The target was Rpp4C4, a protein from the legume tribe Trifolieae, and the sequence used may be a single domain of it. Its binding site comprised an exposed β-strand edge, the flanking loops and a neighbouring hydrophobic patch.

Target sequence: MLDVVKVDQEKAEEEIIFENLEILEFSSLLSLRSFCNGKQAFIFPSLLDVVVKGCPQMKIFSSGFTVAPFLIAVEVENEKKRWKDDLNTTIEQLFKEQVRKAIPFI

Starting minibinder, 77 residues: NSDYQELILYRRDDNGNLEYIRLVQKKDDDSIPYYIFPMKARVEDGEIVPRYVLFQLDKDGNLRMITLTPEEVALLQ

This is the structural model for those sequences.
Amino acid sequence: MLDVVKVDQEKAEEEIIFENLEILEFSSLLSLRSFCNGKQAFIFPSLLDVVVKGCPQMKIFSSGFTVAPFLIAVEVENEKKRWKDDLNTTIEQLFKEQVRKAIPFI
Amino acid sequence: NSDYQELILYRRDDNGNLEYIRLVQKKDDDSIPYYIFPMKARVEDGEIVPRYVLFQLDKDGNLRMITLTPEEVALLQ
């Protein structure tokens, strides 16, 4: 049943609007590299919090354009809040800091 | 690195009530958890047409999102 649905990303949606989504939390997604690696634009009119915990491969939130007018920080472990410029830049900075701590001779 | 991996969504429904959605994939579970998220409806030919996104979490920790029509949602239920 779900095999048919899994194949159908060929129908490109130029904009995907999550009207009422307020929190998006990624936890222990060990292979996750991004929320979306396609060209889709994402609009999050109500998104207040993004939480990223235990996602060591996550380098970027989305390759396409993202609008989240009320999002001001990403929460990580221990209730810490992080932000640099925008959501993608924040996620990218978190990834770089994680790699830097794991390789002491860089 | 726990016994499970998860995606959490927290949304308001049409009545303003908070809905907490937790997609969980446990180590020994062969199922593929999913949730069908209602999106903003479109107006087509003067009618309100509901639209949906299927969120699906696979065993490798990849997130898949697929847009669905109401007819496709009915086939899944």

In the starting model, the binder's first strand paired with that edge, with E6, I8, Y10 and R12 making backbone hydrogen bonds along the target stretch from N20 to S27. Binder F37, F55, L63 and M65 covered the patch around target F18, F35 and F42. All structures and binding outcomes here were computed, not measured. Each variant was built on the working design, meaning the best so far, and compared with it.

The first variant combined L63W and R64D in the binder's fifth strand. L63 had rested on target F35, while R64 grazed target V5 and V7. Predicted binding held about steady, and the working design was retained. The binder adopted a different pose, with W63 against target M1 and D64 just reaching target K6, so a similar outcome concealed a different interface.

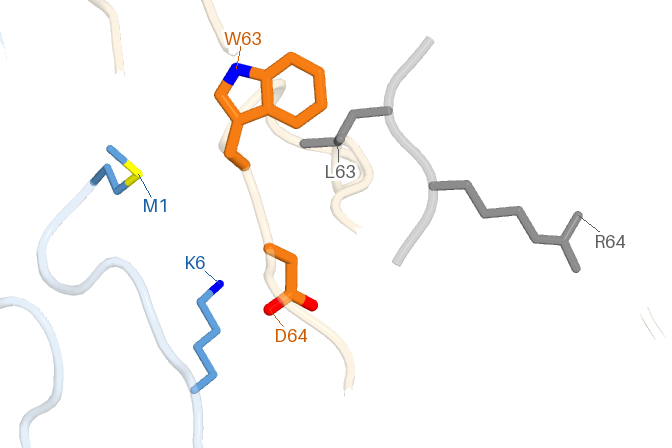
L63W and R64D near target M1 and K6, with the old binder laid onto the new pose, old side chains in gray, new ones in orange and target residues in blue. Each close-up shows one of several predicted models, with close polar atoms joined by dashes; the text counts only contacts that most of the models share.

Next came L9P in the first strand and F55N in the fourth. L9 had touched target L21, and F55 lay against target F18 and F35. The prediction was a far worse binder, with no reliable placement on the target. Proline tends to disrupt strands and asparagine is a poor partner for hydrophobic rings, so either edit could have been responsible.

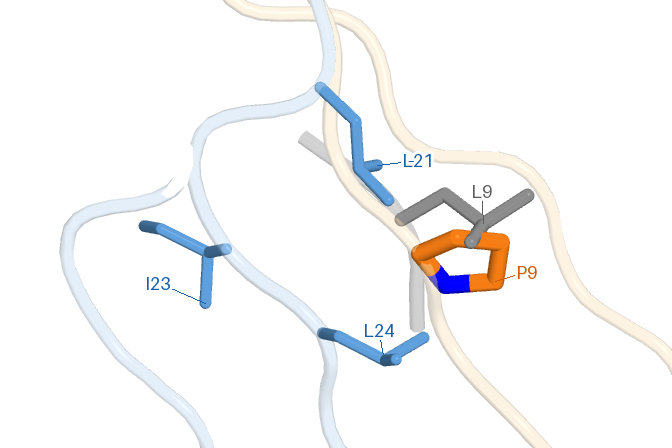
L9P with target L21, I23 and L24.

R11H changed a first-strand residue that brushed target N20, L21 and E22, while R42Y changed a third-strand residue with no consistent target partner. Together they were predicted to make the binder less potent, and its pose became uncertain. Losing positive charge near an acidic site may have mattered, but the sparse contacts did not explain the result.

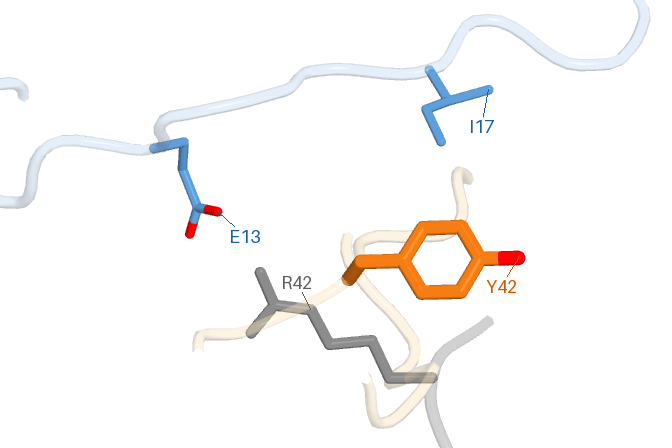
R42Y with target E13 and I17, the variant laid onto the earlier design's pose.

L18M and L54V altered the second and fourth strands. Binder L18 had only skimmed target E22, whereas L54 sat against target V5. Modelled binding was much lower, and no dependable pose emerged. The shorter valine may have fallen short of V5, although its effect could not be separated from the methionine's.

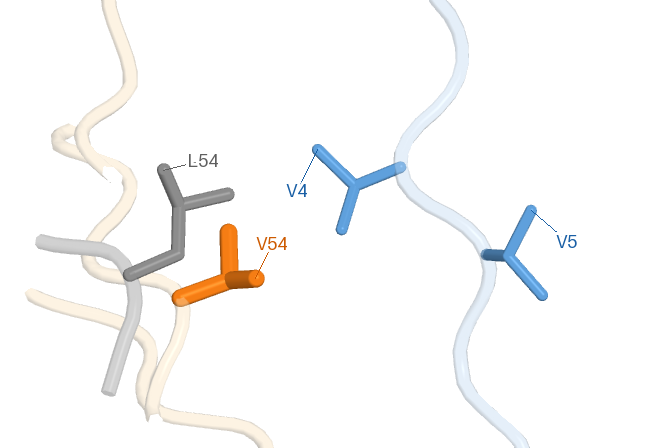
L54V beside target V4 and V5.

Y34S was paired with R64E. Binder Y34, in the third strand, had no lasting contact with the target, and R64 lightly touched target V5 and V7. This gave a far worse predicted binder that could not be placed with confidence. Those contacts offered little explanation, though replacing a large aromatic residue with serine might have weakened the binder's own fold.

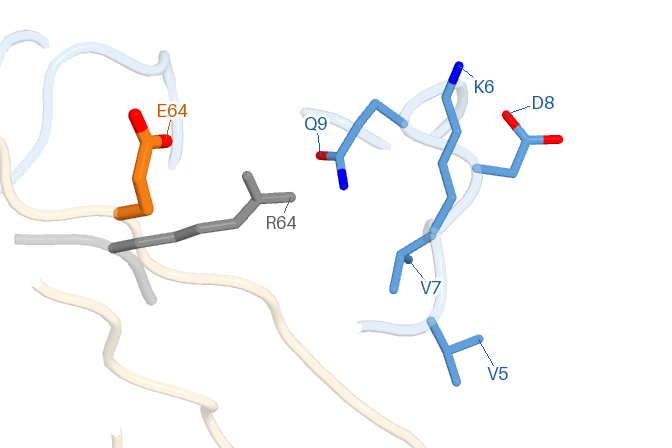
R64E alongside the target segment from V5 to Q9.

The next variant carried L7I and R64I. L7, in the pairing strand, had leaned on target F26, while R64 lay at the margin near target V5 and V7. The edits were predicted to leave the binder far less potent, with its pose unresolved. Isoleucine branches closer to the backbone than leucine and may have fitted F26 poorly, but R64I could also have contributed.

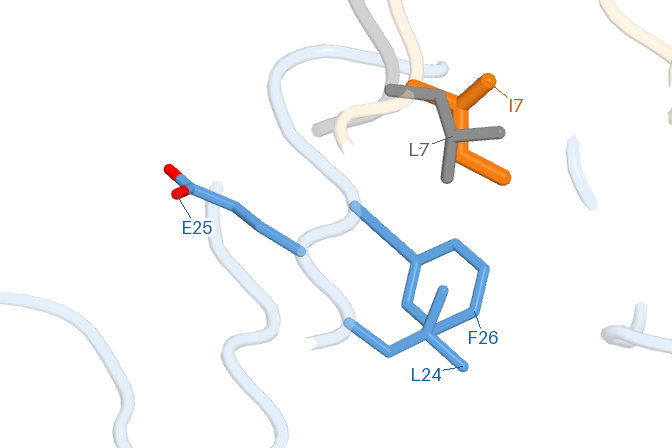
L7I with target L24, E25 and F26.

Y10F removed a hydroxyl from the first strand, and L57M put a more flexible side chain in the fourth. Y10 had made backbone hydrogen bonds with target E22 and I23 and rested on I23, while L57 touched target L29. Computed binding was about level, and the edits were not kept. In the resulting, different pose, M57 still met L29 but F10 had no persistent partner. Since the lost bonds belonged to the backbone, the missing hydroxyl did not directly explain the move.

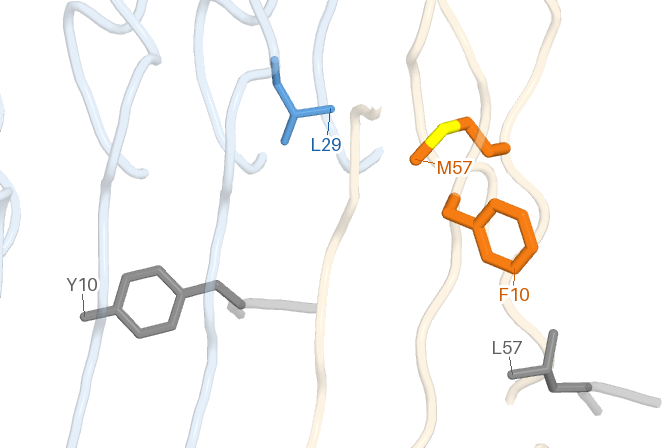
Y10F and L57M with target L29, the old binder laid onto the new pose.

Q5L and R64F both replaced polar residues with hydrophobic ones. Q5, early in the first strand, had lain against target L29, and R64 made glancing contact with target V5 and V7. The result was a worse binder in the prediction, without a trustworthy pose. Leucine might seem a natural partner for L29, but added hydrophobic surface generally helps only if it can be buried, which may not have been possible here.

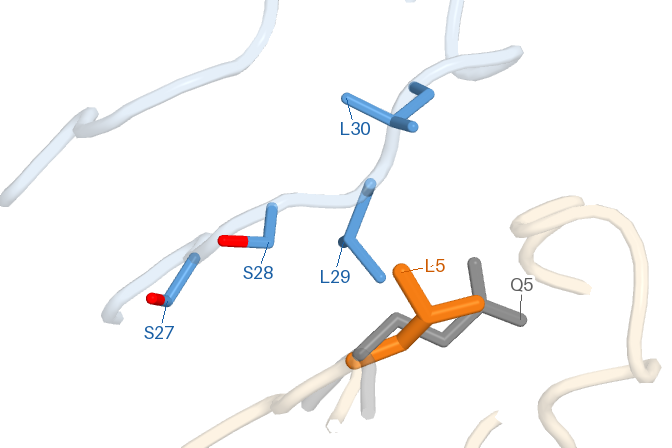
Q5L near target S27, S28, L29 and L30.

L57W enlarged the binder's other residue resting on target L29, and R64V shortened the side chain that skirted target V5 and V7. The pair was expected to render the binder less potent. No clear pose was found. Tryptophan may have been too bulky where leucine and methionine had both been accommodated, though the valine's share was unknown.

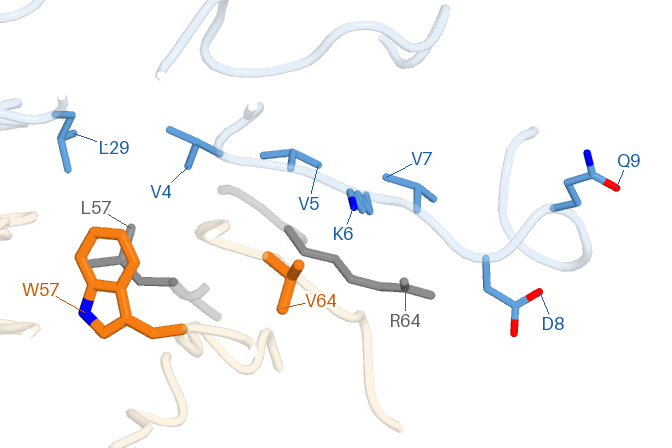
R64V and L57W with target V4 through Q9 and L29.

Q5D and I8V both fell in the pairing strand. Q5 had contacted target L29, while I8 lay against target E25 and hydrogen-bonded to its backbone. Predicted binding dropped sharply, and the complex could not be modelled reliably. Aspartate would bring a charge next to a leucine, and valine would cover less of E25, either of which might have loosened the pairing.

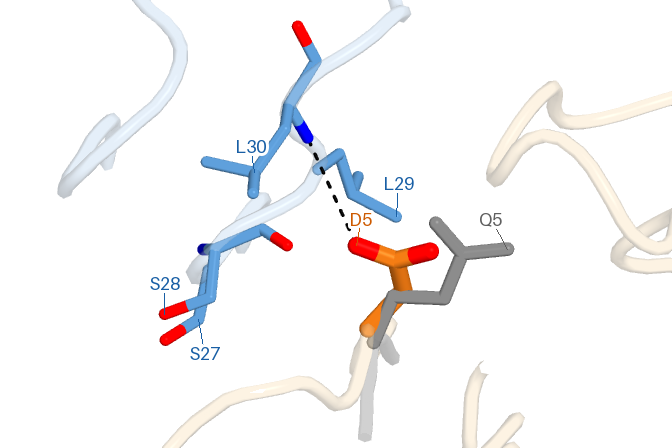
Q5D with the target stretch from S27 to L30.

R12N came with G61S. Binder R12 had hydrogen-bonded to target N20 and lain along target E22, forming a salt bridge with it. G61, in the fifth strand, just reached target L29, S31 and L32. The computed outcome was a far worse binder, with no settled pose. Asparagine cannot make the salt bridge, and serine may have strained a backbone shape that suited glycine.

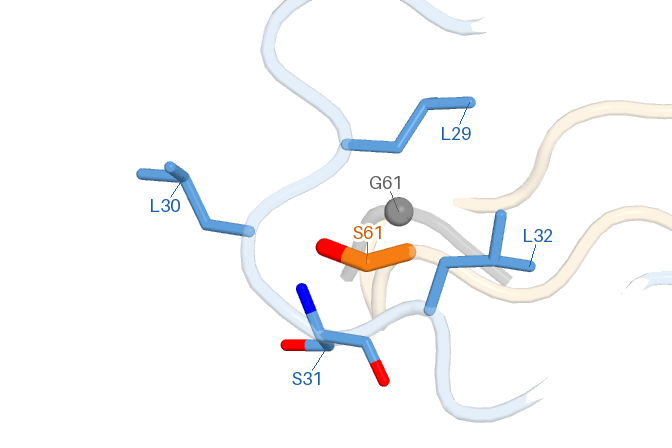
G61S with target L29 through L32, the variant laid onto the earlier design's pose.

Q5T and M65Y acted on separate parts of the site. Q5 had met target L29, while M65 reached from the fifth strand to target F35, C36 and F42. These edits were predicted to make the binder much less potent, and its placement was uncertain. A rigid ring with a polar tip may have been hard to fit where flexible methionine had sat, although Q5T was also a possible cause.

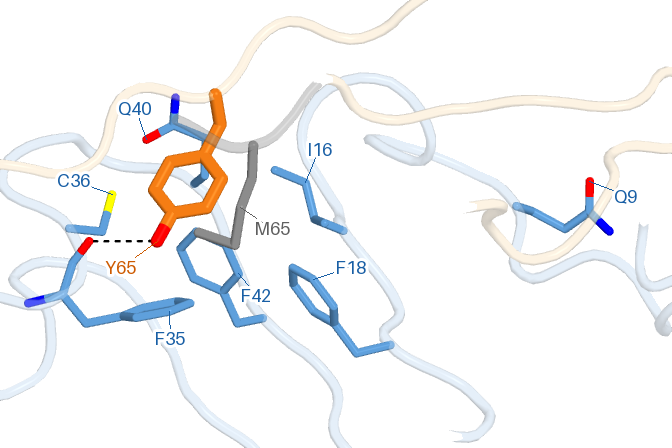
M65Y among target residues including I16, F18, F35, C36 and F42.

G61Q and M65F followed, replacing the glycine that brushed target L29, S31 and L32 and the methionine against target F35, C36 and F42. Modelled binding was lower, again without a reliable pose. Phenylalanine lacks tyrosine's hydroxyl, so ring bulk at position 65 was a plausible shared problem. Losing the glycine could equally have hurt this variant.

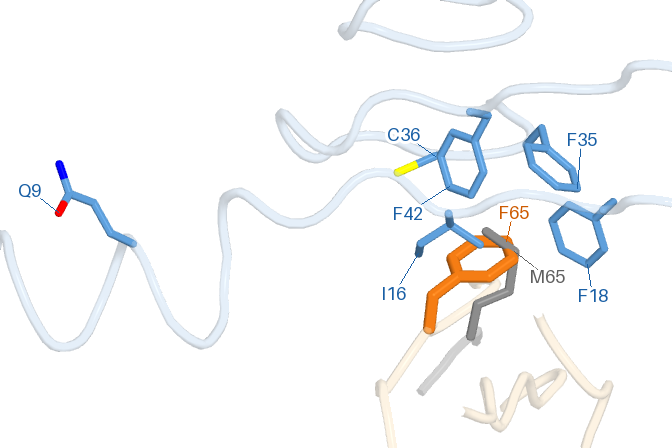
M65F with target Q9, I16, F18, F35, C36 and F42.

M39I and M65L exchanged methionines for branched hydrophobic residues. M39, in the third strand, had touched target I16, and M65 had touched target F35, C36 and F42. The prediction was a far better binder, which became the working design.

I39 now reached target F18 as well as I16, and L65 kept F35 and F42. Elsewhere, binder K40 gained contact with target I17 and binder R51 hydrogen-bonded to the backbone of target E15, while R12 lost part of its hydrogen bonding to target N20. Compact, less flexible side chains probably suited the hydrophobic patch, consistent with the poorer showing of rings at position 65. Neither edit was tested alone, so the credit belonged to the pair.

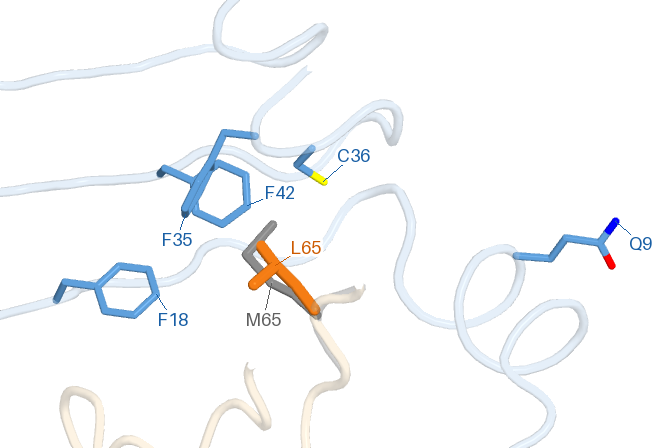
M65L with target Q9, F18, F35, C36 and F42.

On that new background, R11Y was combined with D29S. R11 had lightly touched target N20, L21 and E22, and D29 sat in a binder loop with no regular target contact. The edits were predicted to make the binder more potent, and both joined the working design.

Y11 still only grazed the same residues, and S29 found no partner. The differences lay elsewhere: binder L9 gained target L24, K40 formed a salt bridge with target E19, and R42 paired its backbone with target E15. In exchange, binder E6 no longer nestled against target S27, F37 left target L21, and R51 lost its bond to E15. The edits may have acted indirectly, through small adjustments of the binder's sheet, since their own contacts did not explain the gain.

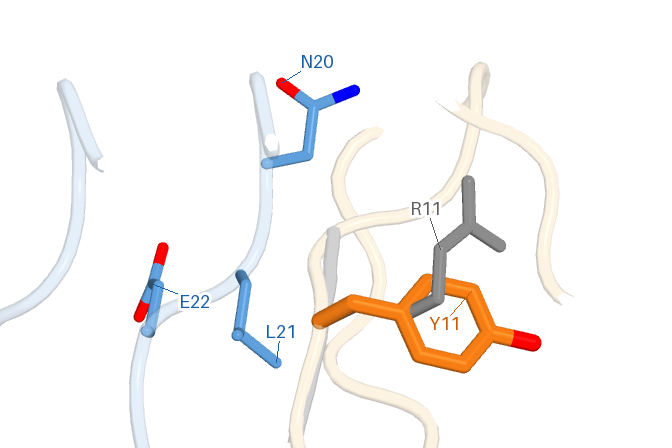
R11Y beside target N20, L21 and E22.

R12A and K27E were then made in the updated working design. R12 had bonded to the backbone of target N20 and lain against target E22 in a salt bridge, while binder K27 was a loop residue without a stable target contact. Predicted binding was lower, and the edits were dropped. A12 kept the backbone bond but lost E22, suggesting that arginine's reach and charge mattered, as the R12N variant had also hinted. K27E may have added repulsion from the acidic site.

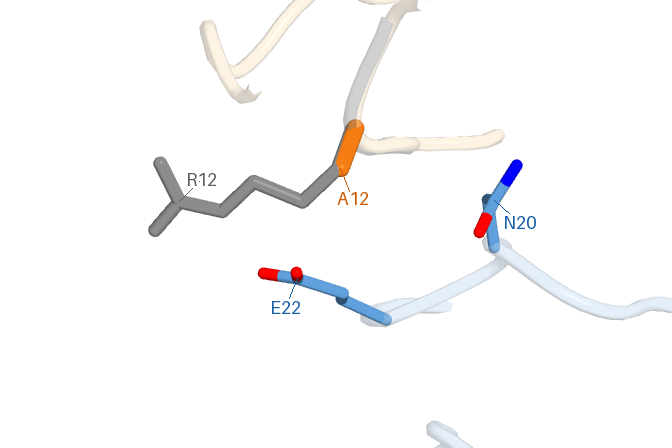
R12A with target N20 and E22.

L7K was paired with D60Q. L7 had rested against target F26, and binder loop residue D60 had made a backbone hydrogen bond to target S31. The model gave a far worse binder, leaving the working design unchanged. The pose shifted, K7 made no consistent contact, and Q60 bonded to target R33 instead. Binder E6 and I8 lost their backbone bonds to target S27 and E25, and Q5 lost contact with target S28. Together with the L7I variant, this suggested that leucine's fit against F26 helped hold the strands together, though neither variant isolated that position.

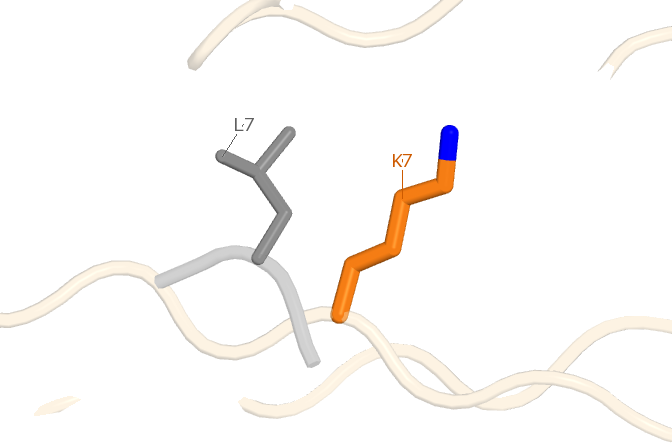
L7K with the old binder laid onto the new pose and no target residue close enough to be drawn.

The best design overall carried M39I, M65L, R11Y and D29S. It was predicted to bind far better than the start, and its interface was modelled with confidence.

Final sequence: NSDYQELILYYRDDNGNLEYIRLVQKKDSDSIPYYIFPIKARVEDGEIVPRYVLFQLDKDGNLRLITLTPEEVALLQ

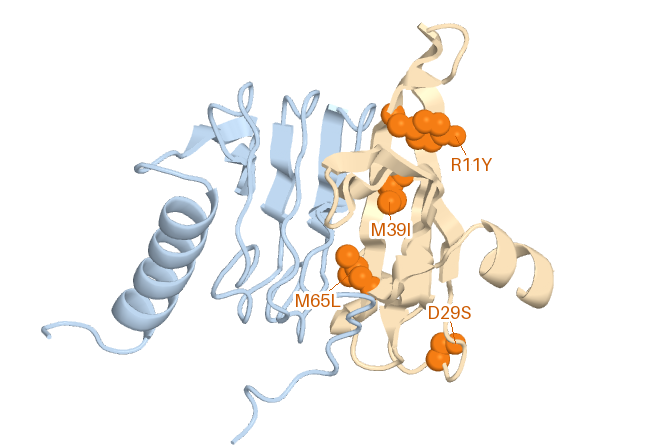
The whole final complex, with the target in pale blue, the binder in pale orange and side chains that differ from the start as orange spheres.

Taken together, the predictions favored a binder that extended the target's sheet, with positions 6, 8, 10 and 12 pairing their backbones with the target edge from N20 to S27. Along that strand they favored leucine at 7 against target F26, leucine at 9 against target L21 and L24, and a long positive side chain at 12 for target E22. Binder Q5 and L57 covered target L29, and no variant that changed them improved predicted binding.

Beside the strand, the favored surface was hydrophobic and closely fitted. Binder F37 and F55 supplied rings against target F18, with F55 and L63 meeting target F35. Branched aliphatic side chains at 39 and 65 completed the cover over target I16, F18, F35 and F42. At the acidic rim, the best model placed positive residues, with binder K40, R42 and R51 forming salt bridges to target E19, E15 and E14 respectively. K40 and R42 also paired their backbones with target I17 and E15.

Because the edits came in pairs, the warnings about single positions remained inferences. The predictions disfavored proline in the pairing strand, lysine or isoleucine at 7, short neutral residues at 12, a polar residue at 55, and bulky rings at 57 or 65.